# Designing a nanobody against a bacterial DUF2200 protein

The target was a bacterial DUF2200 domain-containing protein.

Target sequence: MIEHKIFTMNFANIYSLYIKKITKKGRTIDELHDLIYWLTGFDGASLDEILKKQVSFRDFFHIAPALNPERHKIKGSICGIKIESISDPLMKEIRYLDKIVDDLAKGKTLERIKTRL

Starting nanobody (numbered sequentially, not by an antibody scheme): EVQLVESGGGLVQPGGSLRLSCAASGFTSDERVTAWFRQAPGKEREGVSGIDINSGSTYYADSVKGRFTISSDNAKNTVYLQMNSLRPEDTAVYYCARMDELGNLLTYPFAADYWGKGTLVTVSS

Folding the sequences together gives this model.
């Protein structure tokens, strides 16, 4: 078994989980969107479209217009695993997104999240 | 203050049993789901079992179905995982987690809002 079940999960459900995580910590949906746009190259219209299409997590990253090369600087642990140690490329993309959402929920500014300072 | 405390881990022979406990405090009624995850060295956390403490609805990973039983004692704010017929592949640190819905629990650990520190279970002959 070489494929993780998360790859086929509906991204719209993941997006809803992200909203709950950041709003519980007083962060805004606009801040979450800013990070998604920064990471993936989506904009408001294209993100809305892929949410309505209920694409998988795999297809979300496949459709992404322009994955930001700065994402490779995202380091550290998420859910008990070091991002640097992940070998599966798609799992690594997912964990980059999880990490910046976690950073937002923990109170980091958008600037700090994007610059990794 | 939100707190999850696991206990009951230990060393056991194959075929043996252990009961894990997850004591919870400081949660609101919105966090209705408690789940067990496990993590072997060098591997990602994987979902084991979950329970909605209000409805009593339960969920099990295929690898533990029929061997593990999850239950809750709401008066004590404690969730139990009864682990029977233990195998060497069950060796891991077991974590309890809390969240507001059962949803993607066993597939996506980032769905959990709160985590305990873990309790080690070693199954060795």

Every structure and binding outcome here was computed, not measured.

## Candidate 1: E31D and N54R

Together, E31D and N54R left predicted affinity about the same. In the binder's CDR1, the shorter Asp31 kept the salt bridge that Glu31 had made with target Lys24. Position 54 in CDR2 had no lasting contact as either Asn or Arg. The starting design remained the current lead.

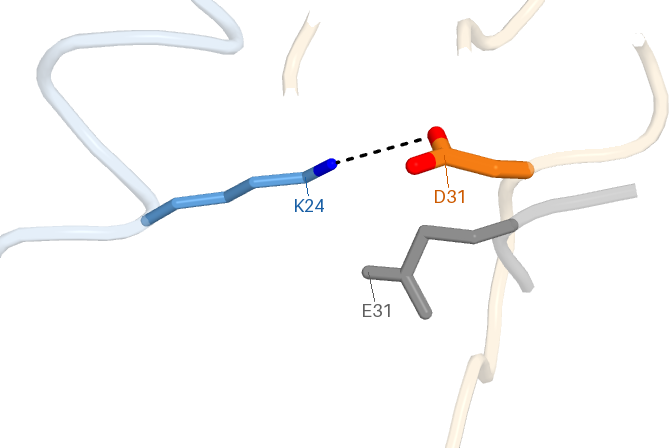
E31D beside target Lys24, with the old side chain in gray, the new one in orange and the target in blue. Dashes in these pictures mark polar contacts in a single prediction; the text counts only contacts that most of the models share.

## Candidate 2: A111L

A111L was predicted to impair binding and was dropped. Like alanine, leucine at this CDR3 position rested against target Leu17. However, binder Tyr108 lost its packing with target Met9 and Leu17, and the backbone of binder Ala112 lost its hydrogen bond to target Lys21. The extra bulk probably kept the neighboring residues from settling into place.

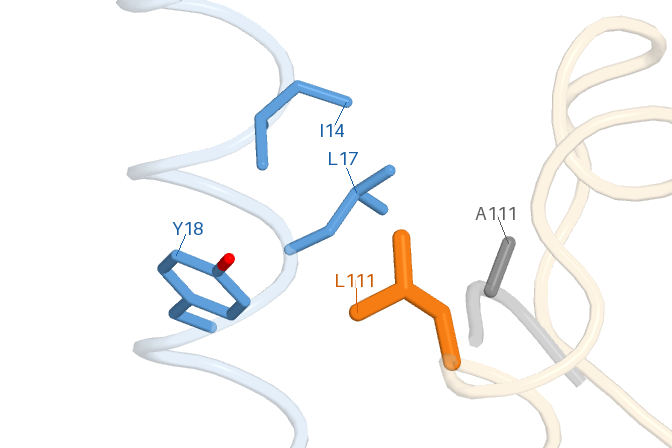
A111L with target Ile14, Leu17 and Tyr18.

## Candidate 3: D100S

With D100S, predicted affinity rose, and this candidate became the current lead. In CDR3, Asp100 had formed salt bridges with target Lys20 and Lys24, whereas Ser100 hydrogen-bonded to Lys20. Binder Tyr108 also lost its packing against target Met9. These changes look mostly like losses, so the contacts did not explain the gain.

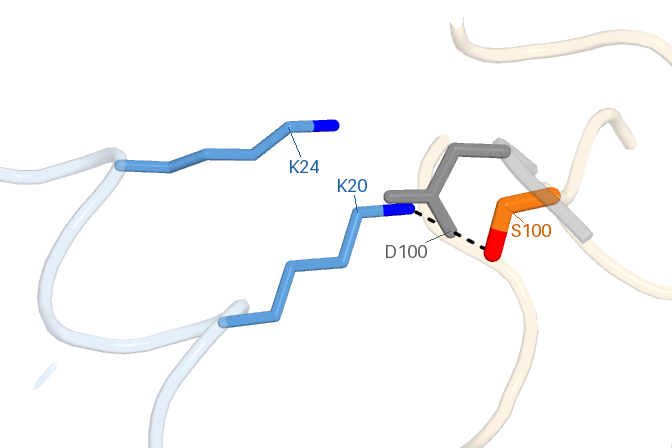
D100S with target Lys20 and Lys24.

## Candidate 4: N104E and D113E

The candidate carrying N104E and D113E was predicted to bind more tightly, and both CDR3 mutations were kept. Binder Asn104 had only grazed target Met9, while Glu104 packed against it, perhaps helped by its additional methylene group. Binder Glu113 preserved the salt bridge from Asp113 to target Lys24. This comparison alone could not divide the credit.

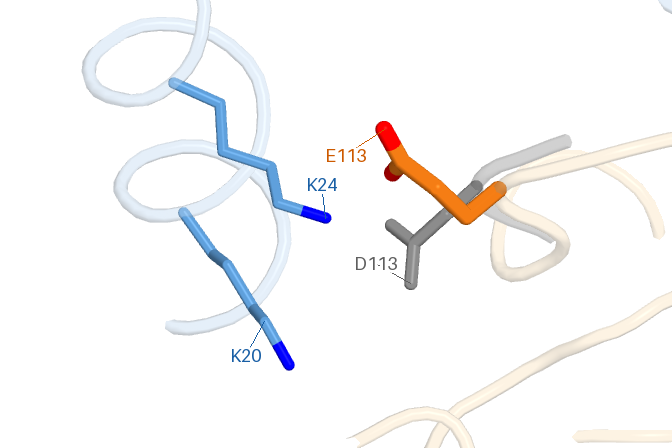
D113E with target Lys20 and Lys24.

## Candidate 5: T107I

T107I made little difference to predicted binding and was not adopted. Binder Thr107 in CDR3 had leaned on target Lys5, and the more hydrophobic Ile107 reached Met9 as well. Binder Tyr108 gained packing with target Met9 and Phe57, while framework Gln39 lost its packing with target Gly80. Added nonpolar contact thus brought no clear benefit.

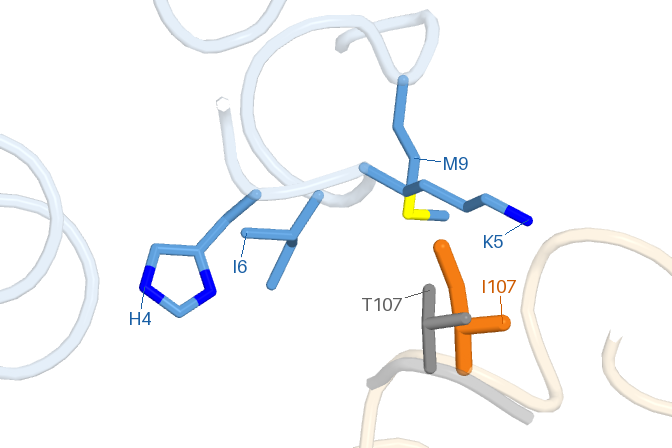
T107I with target His4, Lys5, Ile6 and Met9.

## Candidate 6: S29M, F110N and A111Y

Predicted affinity fell sharply with S29M, F110N and A111Y, and the set was rejected. The complex could not be modeled reliably, leaving only the old contacts as evidence. Binder Ser29 had made no stable contact, but Phe110 in CDR3 had nestled among target Tyr18, Lys21, Ile78, Cys79, Asp98, Val101 and Asp102. A small, polar asparagine would probably fill that pocket poorly, and binder Tyr111 may have added crowding near target Leu17.

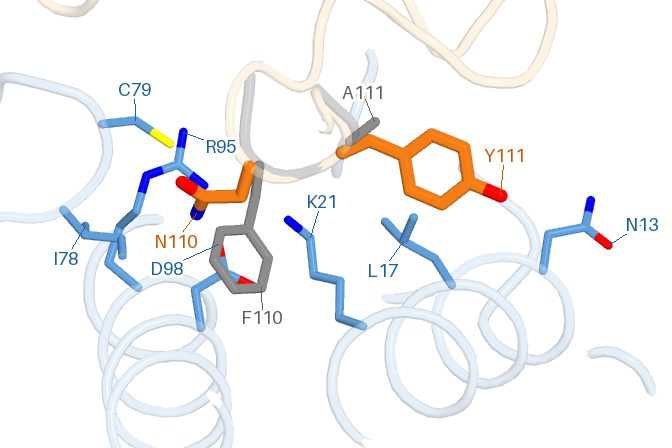
F110N and A111Y laid onto the earlier design's pose, near target Leu17, Lys21, Ile78, Cys79 and Asp98.

## Candidate 7: F110Y

F110Y alone was expected to reduce affinity greatly, so Phe110 stayed. Binder Tyr110 retained most of the pocket contacts and added hydrogen bonds to the side chain and backbone of target Asp102, but lost the packing against Val101. A buried hydroxyl needs room and must shed its water, and those costs plausibly outweighed the new bonds.

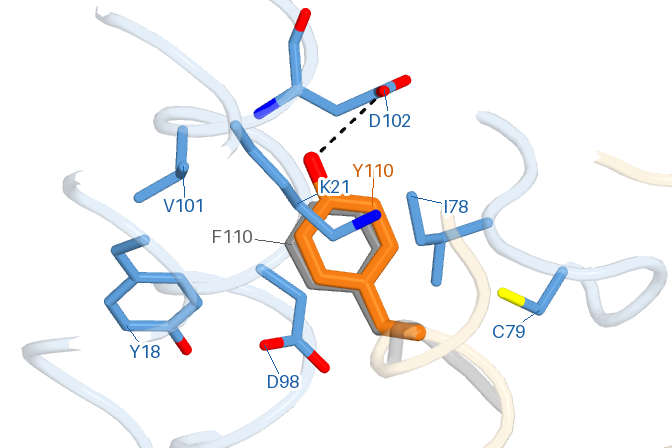
F110Y among target Tyr18, Lys21, Ile78, Cys79, Asp98, Val101 and Asp102.

## Candidate 8: I53L, S100D and L106G

Combining I53L, S100D and L106G was predicted to improve binding, and all three entered the current lead. Binder Ser100 had by then only brushed target Lys20, and the restored Asp100 formed a salt bridge with Lys24. Binder Glu101 and Glu113 gained salt bridges with target Lys20 and Lys21, respectively. Packing was lost between binder Gln39 and target Gly80, and between binder Thr107 and target Lys5.

Binder positions 53 and 106 had no persistent target contact before or after. Glycine's flexibility may have helped CDR3 present its acids to the lysines, which could explain why aspartate fitted here although removing it had helped earlier. No mutation's contribution was isolated, however.

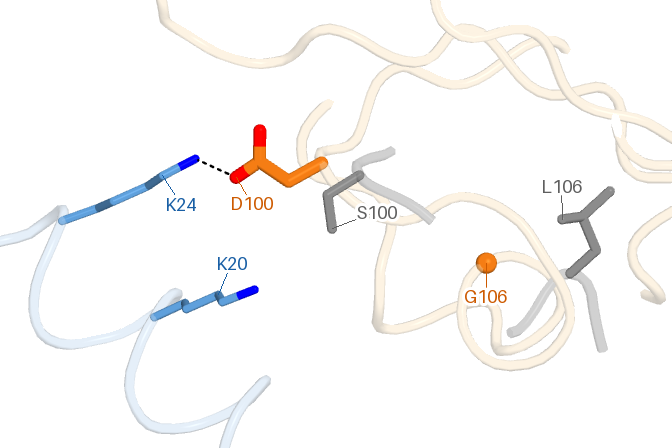
S100D and L106G with target Lys20 and Lys24.

## Candidate 9: S29F

Predicted affinity held steady with S29F, which was not retained. Neither serine nor phenylalanine at this CDR1 position engaged the target consistently, so the added ring apparently had nothing to pack against.

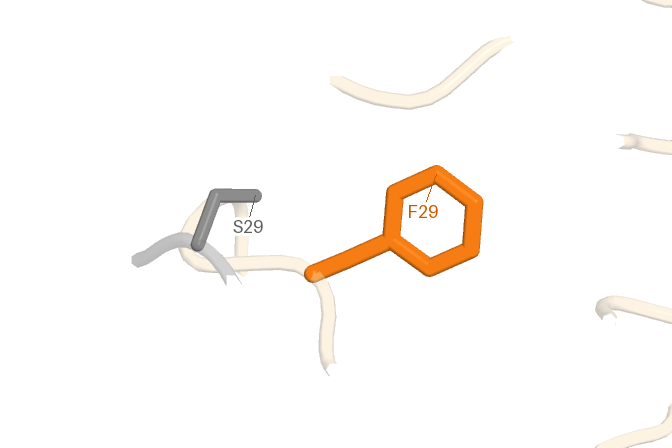
S29F with the old binder laid onto the new pose and no target residue near enough to draw.

## Candidate 10: T34M and T107F

The pair T34M and T107F was predicted to bind about as well as the current lead, which stayed in place. Binder position 34 in CDR1 remained out of regular contact. Binder Thr107 had lightly touched target Lys5 and Met9, and Phe107 found no stable partner. Along with T107I, this suggested that position 107 contributed little.

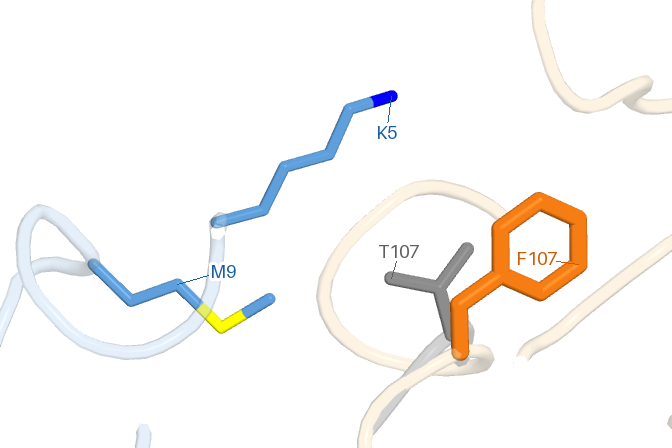
T107F with target Lys5 and Met9.

## Candidate 11: T107K, F110Y and A111D

T107K, F110Y and A111D were predicted to impair binding severely and were discarded. No trustworthy arrangement of the complex emerged. F110Y had already been damaging alone and may have sufficed here. In addition, binder Asp111 put a charge where alanine had met the nonpolar target Leu17, and binder Lys107 might have repelled target Lys5.

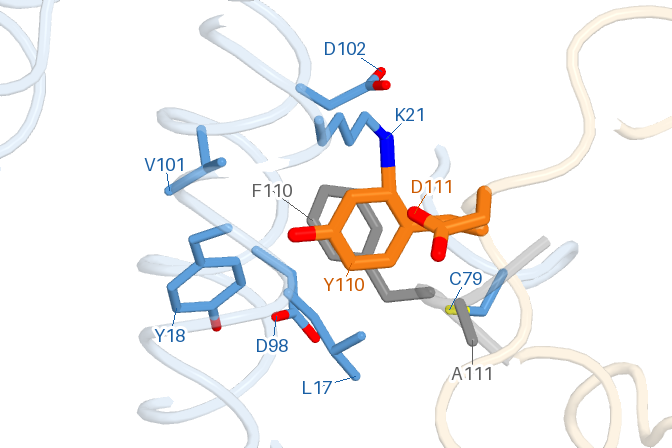
F110Y and A111D with target Leu17, Tyr18, Lys21, Val101 and Asp102.

## Candidate 12: E104D and P109Y

A large fall in predicted affinity followed E104D and P109Y, and neither was kept. Binder Glu104 had been in marginal contact with target Met9, and binder Pro109 had sat against target Cys79. The new binding geometry was too uncertain to read. Proline restricts the backbone, so replacing it may have disturbed the placement of the flanking Tyr108 and Phe110, although E104D could also have contributed.

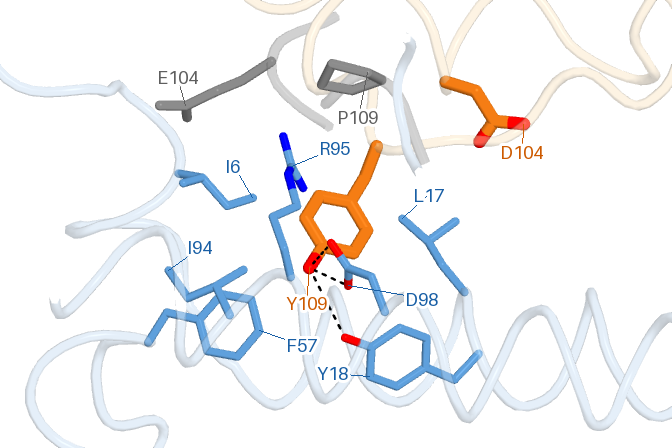
P109Y and E104D with target Ile6, Leu17, Tyr18, Phe57, Ile94, Arg95 and Asp98.

## Candidate 13: E31D and E104N

With E31D and E104N, the nanobody was predicted to bind far more weakly, so the current lead stood. Binder Glu31 had formed a salt bridge with target Lys24, but Asp31 scarcely reached it, unlike in candidate 1. Binder Asn104 skimmed target Met9 and Asn13, where Glu104 had skimmed Met9. Losing a salt bridge and a negative charge together may have weakened attraction to this lysine-rich surface.

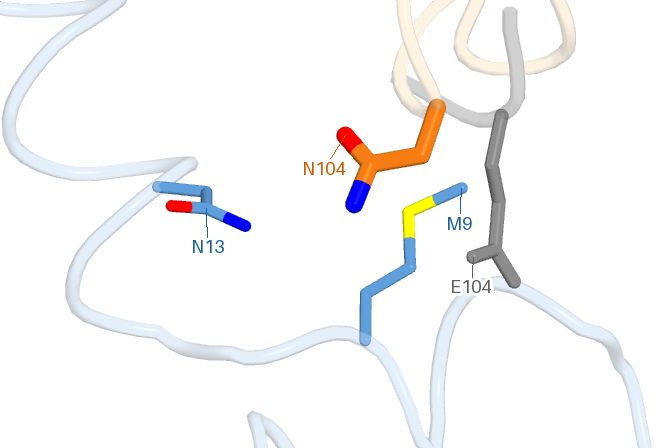
E104N with target Met9 and Asn13.

## Candidate 14: Y108S

Y108S was expected to reduce affinity drastically and was rejected. Binder Tyr108 had packed against target Ile6, Met9, Ile14, Leu17 and Asp98 while hydrogen-bonding to Tyr18 and Asp98. Ser108 made only glancing contact with Ile6 and Asp98, and binder Phe110 lost its packing with target Cys79.

Elsewhere, binder Thr107 gained packing with target Met9, and binder Glu113 switched its salt bridge from target Lys21 to Lys25. These shifts did not compensate, probably because serine was too short to fill the ring's space or deliver a hydroxyl to the same partners.

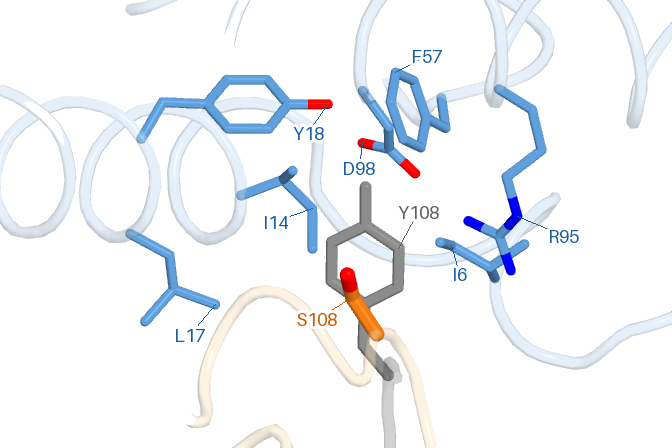
Y108S with target Ile6, Ile14, Leu17, Tyr18 and Asp98.

## Candidate 15: E104N

On its own, E104N lowered predicted affinity, and Glu104 was retained. Faint contact with target Met9 became faint contact with Met9 and Asn13, which hardly explained the loss. Longer-range attraction involving the negative charge was one possibility. The fall was smaller than in candidate 13, suggesting that E31D had added to the damage there.

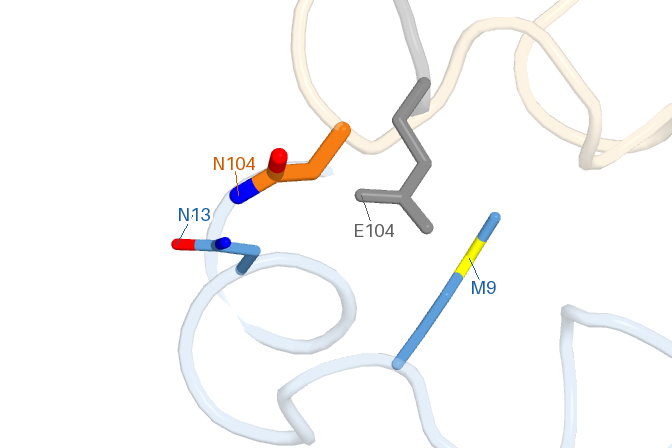
E104N beside target Met9 and Asn13.

## Candidate 16: E101D

E101D left predicted binding essentially unchanged and was not carried forward. The shorter binder Asp101 gave up Glu101's packing with target Leu17 and salt bridge with Lys20, and binder Glu113 lost its bridge to target Lys21. Meanwhile, binder Glu104 gained hydrogen bonds to target Asn13 and the backbone of Asn10, which may have offset those losses.

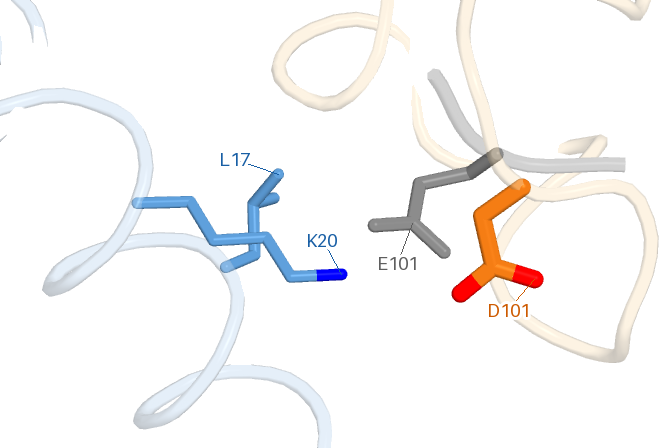
E101D with target Leu17 and Lys20.

## Candidate 17: E101D, Y108N and P109Q

Predicted affinity dropped steeply with E101D, Y108N and P109Q, which were set aside. The nanobody could not be placed on the target with confidence. Since E101D alone had been tolerated, the likelier causes were removing the binder's Tyr108 ring from its hydrophobic site, removing its rigid Pro109 beside target Cys79, or both.

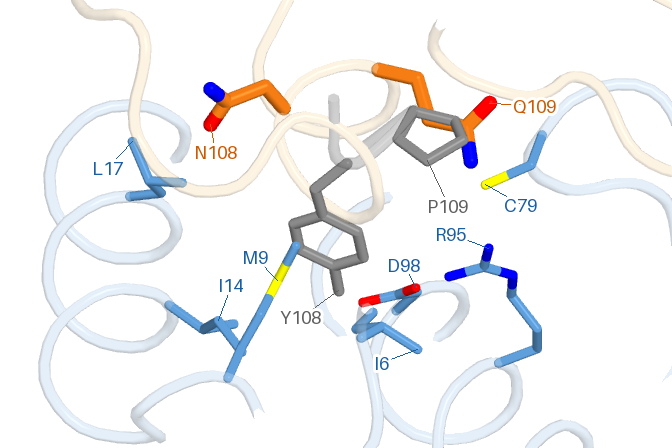
Y108N and P109Q with target Ile6, Met9, Ile14, Leu17, Cys79 and Asp98.

## Candidate 18: L105I and Y108F

The candidate with L105I and Y108F was predicted to bind much more weakly and was not adopted. Binder Ile105 lost Leu105's contact with target Asn13. Binder Phe108 packed against target Ile14, Leu17 and Tyr18, but lacked the hydrogen bonds to Tyr18 and Asp98 and no longer packed with Ile6, Met9 or Asp98.

Binder Pro109 and Phe110 lost their packing with target Cys79, as did binder Ala111 with target Leu17. Framework Gln39 and Arg45 gained contacts with target Gly80 and Cys79, respectively. The tyrosine hydroxyl may therefore have held the loop in position, though its effect was not separated from that of L105I.

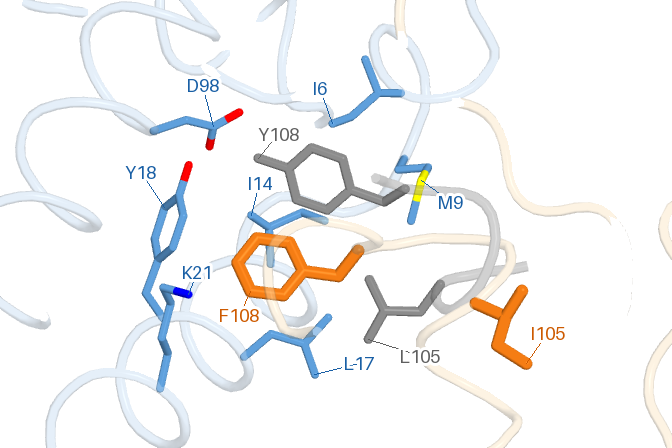
Y108F and L105I with target Ile6, Met9, Ile14, Leu17, Tyr18 and Asp98.

## The best design

Candidate 8 was the best overall and was predicted to bind far more tightly than the starting nanobody. It carried I53L, N104E, L106G and D113E, with position 100 returned to aspartate, and its interface was modeled with confidence.

Final sequence: EVQLVESGGGLVQPGGSLRLSCAASGFTSDERVTAWFRQAPGKEREGVSGIDLNSGSTYYADSVKGRFTISSDNAKNTVYLQMNSLRPEDTAVYYCARMDELGELGTYPFAAEYWGKGTLVTVSS

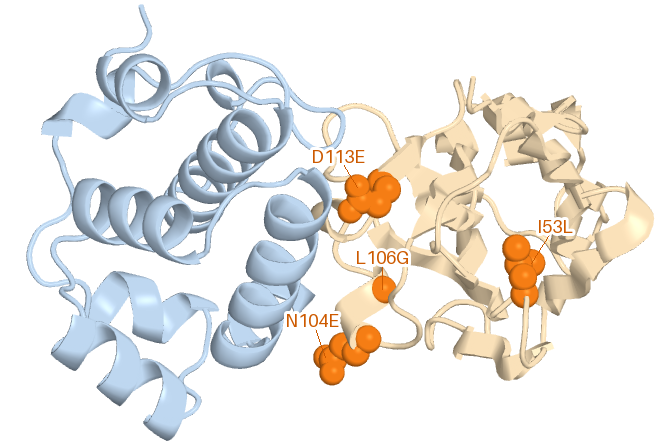
The whole final complex, with the target in pale blue, the binder in pale orange and the side chains that differ from the start as orange spheres.

## What this target wants from a binder

The predictions favored a CDR3 built around Tyr108 and Phe110. Binder position 108 suited tyrosine, with its ring against target Ile6, Met9, Ile14 and Leu17 and hydrogen bonds to Tyr18 and Asp98. Position 110 called for phenylalanine, in a pocket that included target Ile78, Cys79 and Val101. Beside them, the predictions favored a small Ala111 and probably Pro109, although proline was only replaced alongside other mutations.

Around this core, the favored design used acidic side chains at binder positions 31, 100, 101 and 113 to meet target Lys20, Lys21 and Lys24. The value of individual salt bridges appeared to depend on the surrounding sequence. Glutamate was also preferred to asparagine at binder position 104, despite little direct contact.

The predictions argued against shrinking Tyr108, adding a hydroxyl to Phe110 or enlarging Ala111 and, less directly, against removing Tyr108's hydroxyl. Larger hydrophobic side chains at binder positions 29, 34 and 107 were tolerated but offered no predicted gain.